Q: What is the target, and where does the binder sit? These are the sequences.

Target: MKKVMAFGSFDVLHKGHEHYLKEAKSYGDYLIVVAARDENILKFKSTNPKYDENYRLGEVKKLGFVDEAVLGNKEDVFKVLEKFKPDVICLGYDQKSGNLEEELKKRGLKAEIVRAKSFKPEIYKSSKLK

Starting minibinder: QQQERRRRRRLERLFARLANEFKREFGFEGMDDEELLEDFMKKQFGDDEEMQEAFRDFFAQFAFIFMLD

This is the structural model for those sequences.
């Protein structure tokens, strides 16, 4: 069983998120999706999400191709990698990869890192054009 | 222990401000640039290796968790 892990805030779930997660599923047999904690969004972005973490998790769970959806860890956002030991990590188009390779090495983990294709037309239809 | 938690939160707020300043100045393309990060940390913390290392750990989580949605 090839495990794939994907990450995001998934605040206001939209077609871009669905395309990302569908592509992530295509890399394996079992898709684990990690939704960021409210506390971590506030800590790292200095803003509150529009929807709380349980609502955002629930919306991701409704996607039929998502096999498991979990909340991230509060203290160490990389700890889920140790728990699930995915075979593949699928990053979104804009997500950074350099830090992830170092964190995998630190934790004695091996995973193939792949990157989803851009779905920018739907992103540019969002609030920034208003 | 309560004082240590308050000091940690204060430090995290500072690091969040600095990480967002870095992102605003250098964009997402700059977030993988180790030279820019090292120059930025020297400007902010001088030769304080403990602060630089703490910020680097924070910045790794910042960069990983919050791409644009």

A: The target is an archaeal protein with a cytidyltransferase-like domain. Its site combines hydrophobic Phe7, Phe44, Val77 and Phe78 with polar residues such as Lys43, Lys45, Gln95 and Lys96. The 69-residue binder meets it mainly through helix 4. Every structure and binding outcome here comes from prediction, with nothing measured.

Q: Do tyrosine in place of the binder's Glu12 and aspartate in place of both Ala16 and Ala63 improve complementarity?

A: No, predicted binding worsens. In the starting design, Glu12 rests against target Lys43, and both alanines graze the target. The variant cannot be placed reliably, so contacts don't explain the loss.

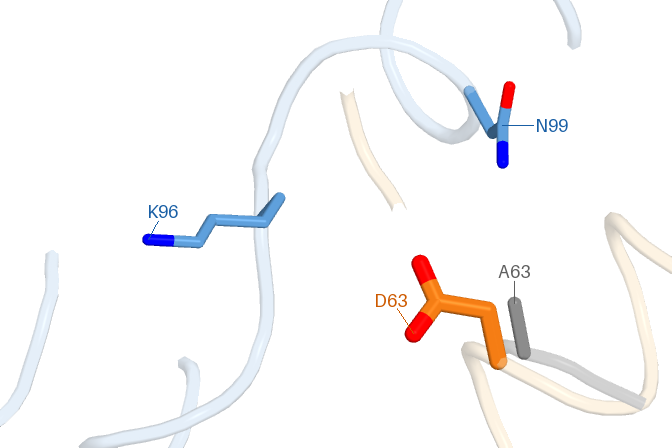
Aspartate in place of Ala63 near target Lys96 and Asn99, with the old side chain gray, the new one orange and target residues blue. Only one of the repeated predictions is pictured each time, with dashes for its possible hydrogen bonds; only those that persist from model to model count as bonds in the text.

Q: Can I order asparagine in place of Ala60 and tryptophan in place of Phe64 without losing binding?

A: Yes, binding is predicted to hold steady, though the variant's position on the target is uncertain. Ala60 originally meets target Asn99, and Phe64 meets target Phe7 and Phe78. The starting design remains the incumbent, the best so far, on which each variant is built.

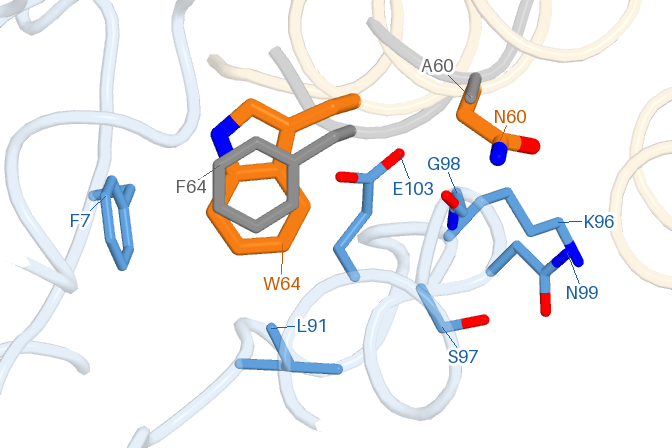
Tryptophan in place of Phe64 and asparagine in place of Ala60, with target Phe7, Leu91 and Asn99.

Q: Does aspartate in place of Glu12 hurt binding?

A: No, it is predicted to be essentially neutral. The shorter acid on helix 1 still reaches target Lys43, although binder Phe66 slips off target Phe44. The mutation is not kept.

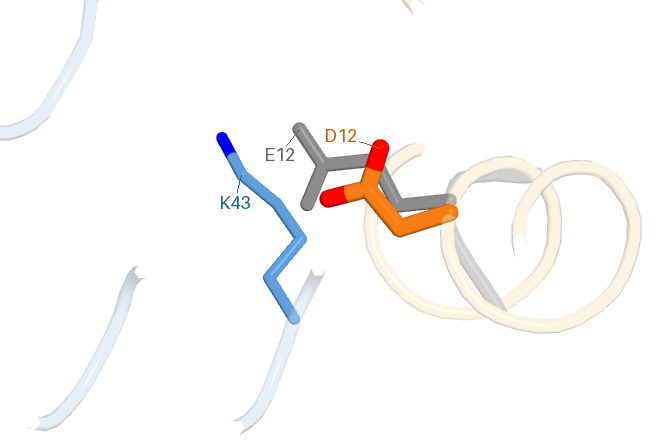
Aspartate in place of Glu12, beside target Lys43.

Q: With aspartate in place of Phe28, would the binder hold on more firmly?

A: No, about as firmly in the model, so the incumbent stays. Either residue on helix 2 lies against target Lys96 and hydrogen-bonds to it through the backbone, which suggests the ring is dispensable.

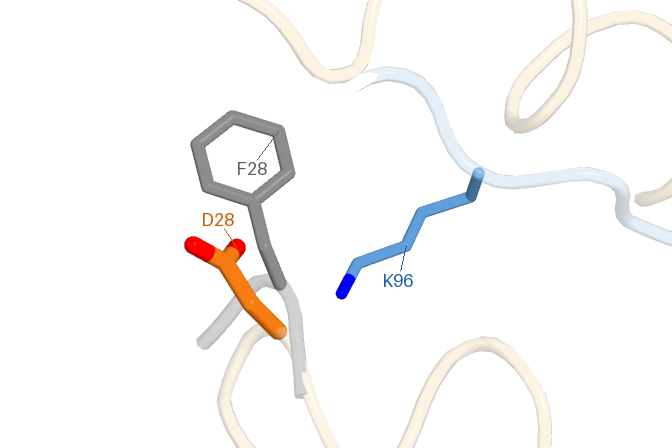
Aspartate in place of Phe28, beside target Lys96.

Q: Choose one label for serine in place of Asp57 with valine in place of Ile65: beneficial, detrimental or neutral.

A: Beneficial, by prediction, and this becomes the incumbent. On helix 4, Asp57 only brushes target Lys106, and serine makes no lasting contact. Ile65 touches target Val77, whereas valine also meets target Phe44 and Lys45. Binder Leu68 gains packing against target Phe7 and Gly8 and a backbone hydrogen bond to Lys45, while binder Phe66 loosens from target Phe44. The smaller valine may let the helix end settle in, but neither mutation is tested alone.

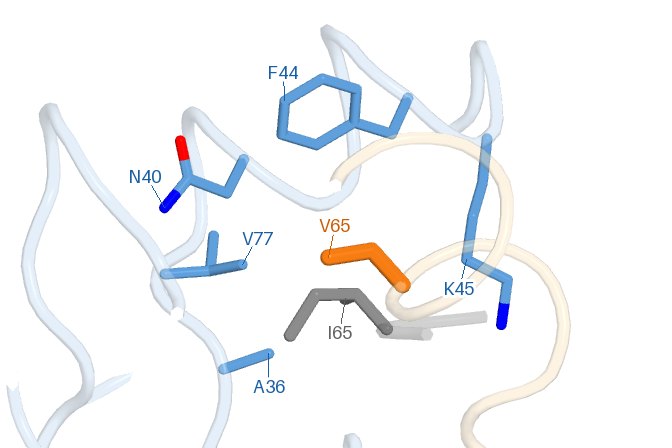
Valine in place of Ile65, with target Phe44, Lys45 and Val77.

Q: Say we put methionine in place of Phe58 and threonine in place of Asp69. Gain, loss or no real change?

A: A predicted loss. In the incumbent, Phe58 lies against target Lys43 and Phe44, while the terminal Asp69 hydrogen-bonds with target Phe10, His17 and Ser126. The variant has no dependable placement, and either mutation could be responsible.

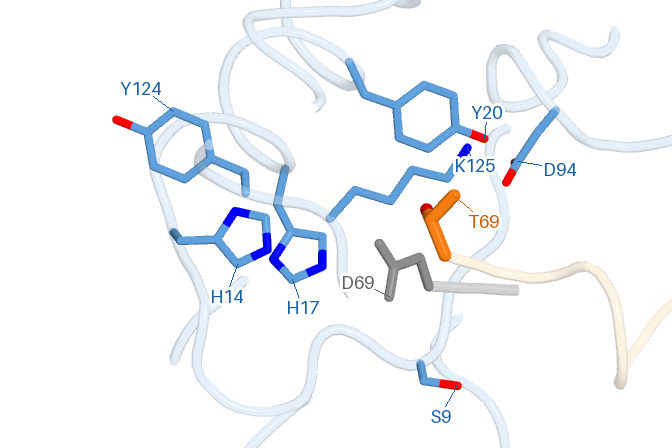
Threonine in place of Asp69, with target Ser9, His17 and Tyr20.

Q: Does serine in place of Asp69, alone, improve the fit?

A: No, computed binding worsens. The binding geometry becomes uncertain, so the new contacts are unknown. A short hydroxyl side chain may support the tail's hydrogen bonds less well than aspartate does.

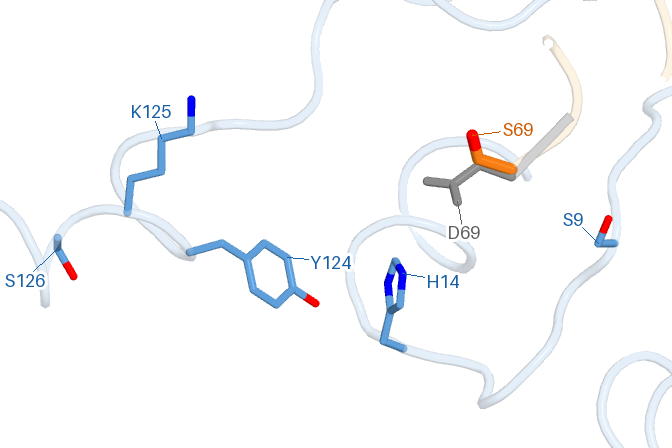
Serine in place of Asp69, with target Ser9, His14 and Ser126.

Q: Is asparagine in place of Phe66 safe to order?

A: Yes, predicted binding improves greatly, making this the incumbent. Phe66, near the end of helix 4, only skims target Phe44 and Lys45. Asparagine hydrogen-bonds to the backbone of target Phe44. Binder Met67 also gains a backbone hydrogen bond to target Gln95, though Asp69 loses its bond to the backbone of target Ser126. The likely benefit is trading an underused ring for a small amide that can pair with exposed backbone.

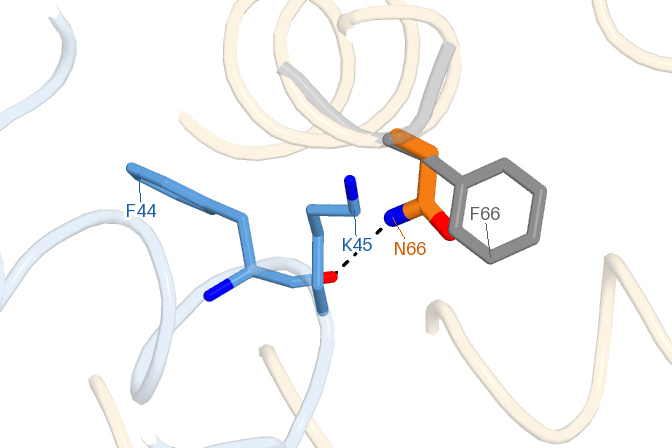
Asparagine in place of Phe66, with target Phe44 and Lys45.

Q: Before I order aspartate in place of Glu12, asparagine in place of Glu29 and arginine in place of Ala60, do they hurt binding?

A: No, the prediction is essentially neutral, and they are not kept. Asp12 preserves a salt bridge to target Lys43. Arg60 forms salt bridges with target Glu102 and Glu103, where alanine makes little contact. However, Asn29 gives up the bridge to target Lys96, Val65 leaves target Val77, and Asp69 loses backbone bonds with target Ser9 and Phe10. The gains and losses may cancel.

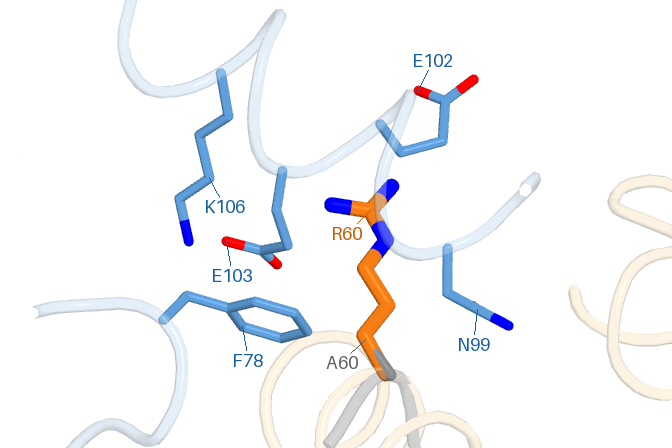
Arginine in place of Ala60, with target Asn99, Glu102 and Glu103.

Q: Would phenylalanine in place of Met31 and serine in place of Met67 give a firmer hold?

A: No, a weaker one is predicted. Position 31 makes only glancing contact with either side chain. Ser67 stays against target Gln95 and Lys96, exchanging methionine's backbone bond to Gln95 for a bond to the Lys96 backbone. Binder Leu68 gains contact with target Gln95, but Glu29 and Asp32 both let go of target Lys96, which may account for the drop.

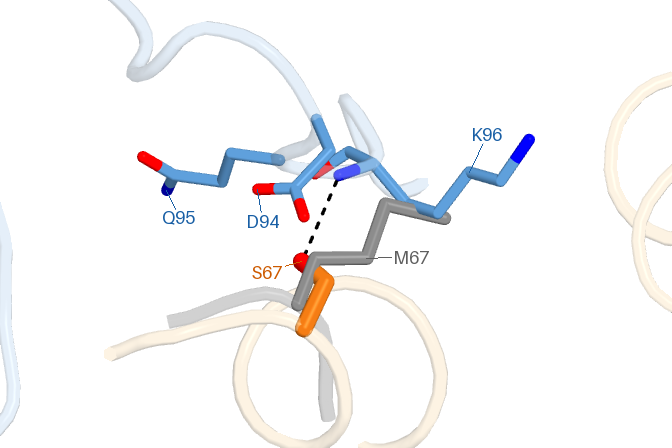
Serine in place of Met67, with target Asp94, Gln95 and Lys96.

Q: Is valine in place of Asn66 beneficial, detrimental or neutral?

A: Detrimental, in the model. Valine's side chain cannot hydrogen-bond to the backbone of target Phe44 and hardly reaches the surface. Binder Met67 also loses its bond to target Gln95 and its packing on Lys96. With both phenylalanine and valine trailing asparagine, polar bonding seems to matter here beyond small size.

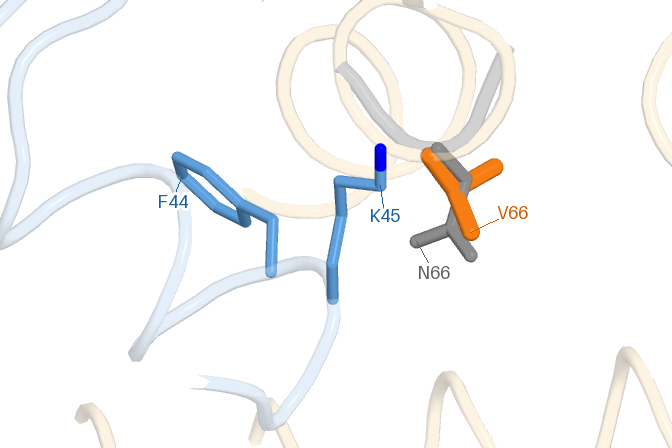
Valine in place of Asn66, with target Phe44 and Lys45.

Q: Suppose we use histidine in place of Met67 and proline in place of Asp69. Gain, loss or no change?

A: Loss, as computed. Histidine meets target Asp94 instead of Gln95 and Lys96, and binder Leu68 loses its backbone bond to target Lys45. Proline retains the backbone bonds with target Ser9 and Phe10 and adds contact with Tyr20. That casts suspicion on histidine without isolating it.

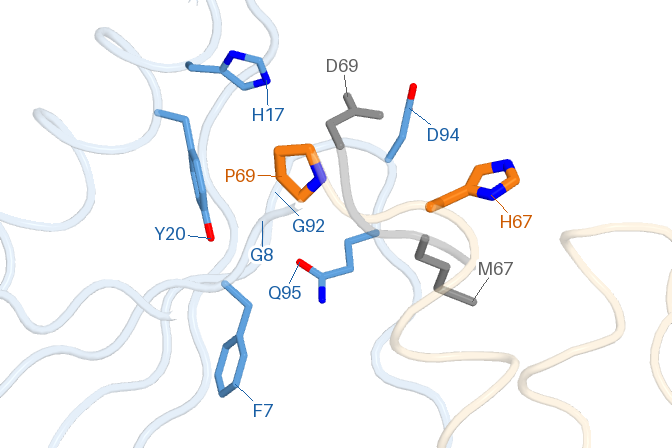
Proline in place of Asp69 and histidine in place of Met67, with target Tyr20, Asp94 and Gln95.

Q: Do glycine in place of Asn20 and tyrosine in place of Phe64 improve complementarity?

A: No, predicted binding worsens sharply. Gly20 loses a faint contact with target Ser46. Tyr64 keeps target Phe7 and Phe78 and adds Val77, which binder Val65 loses. These modest shifts don't explain so large a drop. A hydroxyl among hydrophobic residues could be costly, as could flexible glycine in helix 1.

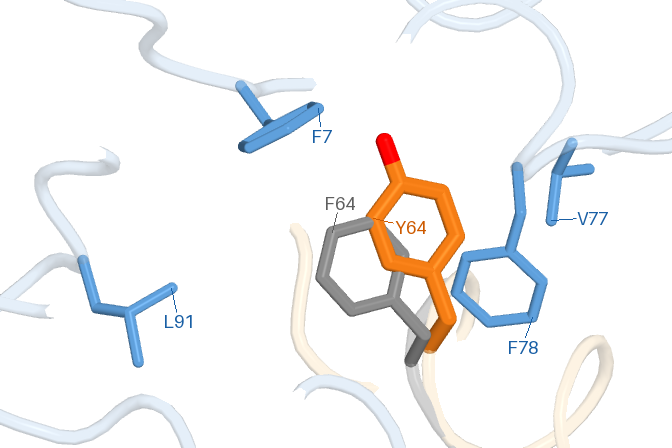
Tyrosine in place of Phe64, with target Phe7, Val77 and Phe78.

Q: Can I order phenylalanine in place of Met31, lysine in place of Glu35 and glutamine in place of Asp69 without losing binding?

A: Yes, binding is expected to improve, and all three enter the incumbent. Phe31 makes a backbone hydrogen bond to target Asn99, which methionine only brushes. Position 35, on helix 3, has no steady contact either way. The longer Gln69 keeps the backbone bonds with target Ser9 and Phe10 and reaches Tyr20. Binder Ala60 settles against target Phe78 and Glu103, while Met67 loses its bond to target Gln95. No single mutation can take the credit.

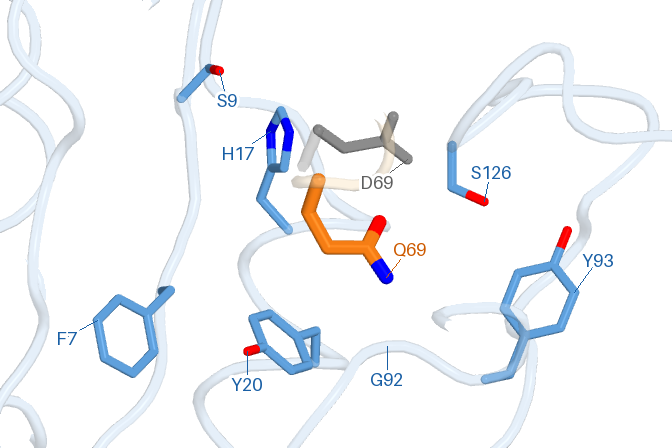
Glutamine in place of Asp69, with target Ser9, His17 and Tyr20.

Q: Would it hurt to order glutamate in place of Gln61, proline in place of Ala63 and tyrosine in place of Phe64?

A: Yes, predicted binding suffers badly. The incumbent's Gln61 nestles among target Phe44, Val77 and Phe78 and bonds to the Val77 backbone, while Phe64 meets target Phe7 and Phe78. Ala63 is peripheral. No reliable arrangement emerges for the variant, but added charge and polarity may suit this patch poorly, and proline may distort helix 4.

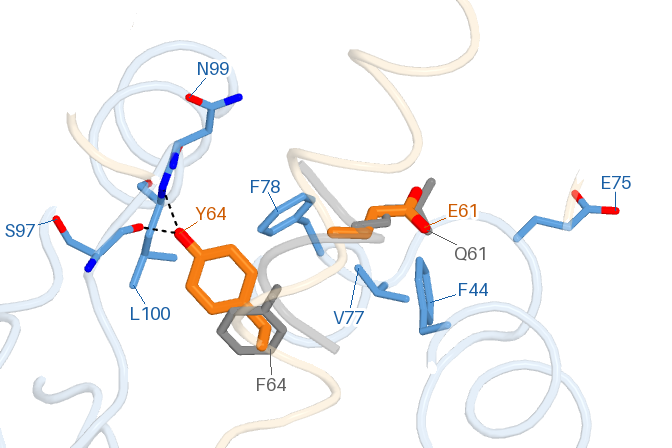
Tyrosine in place of Phe64 and glutamate in place of Gln61, with target Phe44, Val77 and Phe78.

Q: Would the binder grip more firmly with tyrosine in place of Asp32 and lysine in place of Phe64?

A: No, far less firmly, by prediction. Asp32 normally touches target Lys96 and bonds to the Gly98 backbone. The new contacts are uncertain, but lysine would bring a charge to where Phe64 meets two target rings, a plausible penalty.

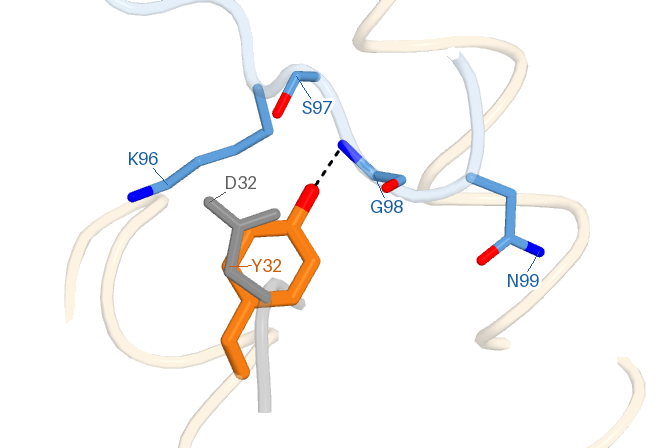
Tyrosine in place of Asp32, with target Lys96, Gly98 and Asn99.

Q: Which label fits arginine in place of both Glu29 and Leu68, with isoleucine in place of Phe62?

A: Strongly detrimental, in the prediction. In the incumbent, Glu29 pairs with target Lys96, Phe62 rests on target Phe44, and Leu68 covers target Phe7 and Gly8. Charge repulsion and lost hydrophobic packing are possible causes, but the variant's placement is too doubtful to tell.

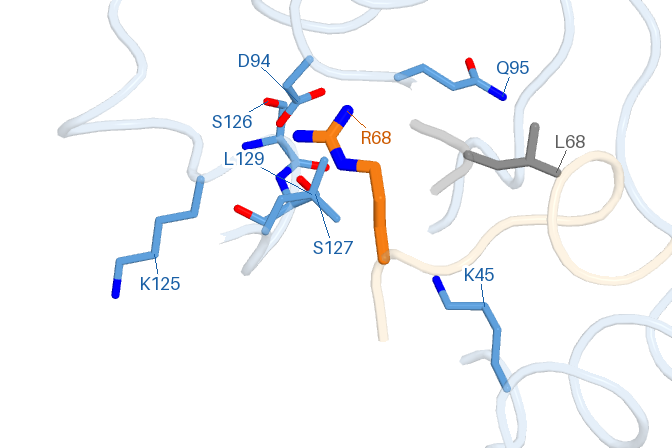
Arginine in place of Leu68, laid onto the incumbent's pose, with target Lys45, Asp94 and Gln95.

Q: Say we put glycine in place of Phe31, threonine in place of Phe59 and serine in place of Met67. Gain, loss or neither?

A: A large predicted loss. Gly31 drops the backbone bond to target Asn99, and Thr59 loses a light touch there. Ser67 keeps methionine's packing partners and bonds to the backbone of target Lys96. Binder Phe28 gains contact with that lysine, but Asp32 loses it and target Gly98, and Ala60 leaves target Glu103. Removing three bulky side chains may unsettle helices 2 and 4.

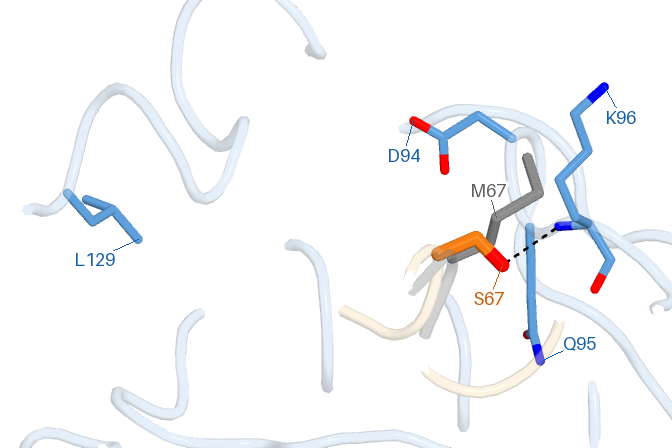
Serine in place of Met67, with target Gln95, Lys96 and Leu129.

Q: Do leucine in place of Phe58 and tryptophan in place of Phe64 improve complementarity?

A: No, modelled binding is much worse. Leu58 keeps target Phe44 but loses Lys43. Trp64 reaches beyond target Phe7 and Phe78 to Val77, Leu91 and Leu100, yet binder Val65 loses target Val77 and Phe31 loses its bond to target Asn99. The larger ring may displace its neighbours, although an earlier variant containing it is neutral, so leucine or the changed surroundings could matter.

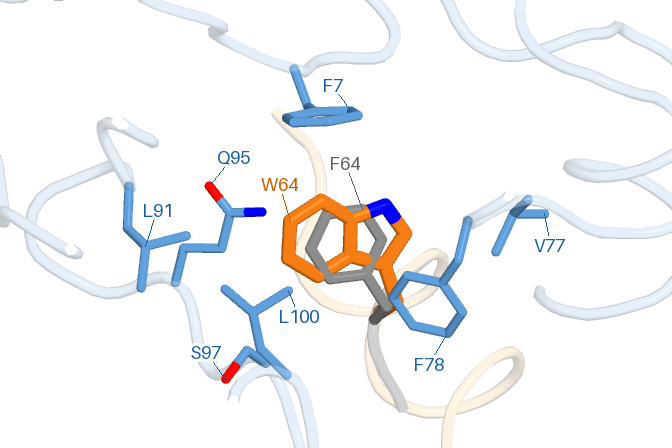
Tryptophan in place of Phe64, with target Phe7, Phe78, Leu91 and Leu100.

Q: Which design is best overall?

A: The incumbent carrying Phe31, Lys35, Ser57, Val65, Asn66 and Gln69. It is predicted to bind far better than the start, with a confidently modelled interface.

Its sequence: QQQERRRRRRLERLFARLANEFKREFGFEGFDDEKLLEDFMKKQFGDDEEMQEAFRSFFAQFAFVNMLQ

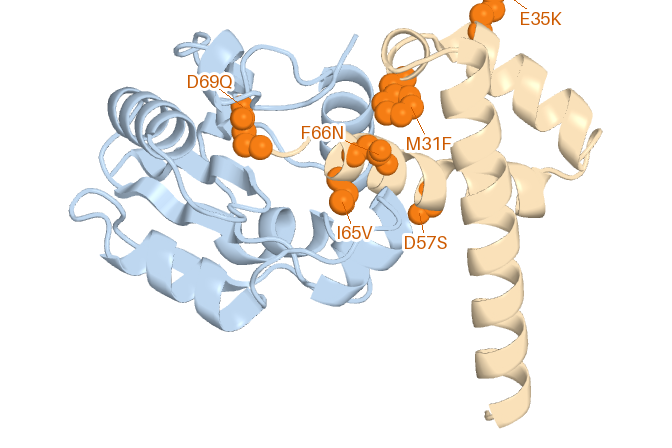
The final complex, with the target pale blue, the binder pale orange and side chains that differ from the start as orange spheres.

Q: What does this target want from a binder?

A: The predictions favor a hydrophobic face on helix 4 and its tail: Phe58 and Phe62 against target Phe44, Phe64 against target Phe7 and Phe78, compact Val65 by target Val77, and Leu68 over target Phe7 and Gly8. They also favor amides that bond to target backbone, at Gln61 and especially Asn66, the clearest single gain. Around this core, Glu12 and Glu29 pair with target Lys43 and Lys96, Asp32 and Met67 lie against target Lys96, and Gln69 bonds through its backbone with target Ser9 and Phe10.

They disfavor phenylalanine or valine at binder position 66 and serine at 69. Variants that replace Phe58 or Met67, or put tyrosine or lysine at 64, also fare worse, though always alongside other mutations. Extra contacts at one position often bring no predicted gain when established ones are lost elsewhere.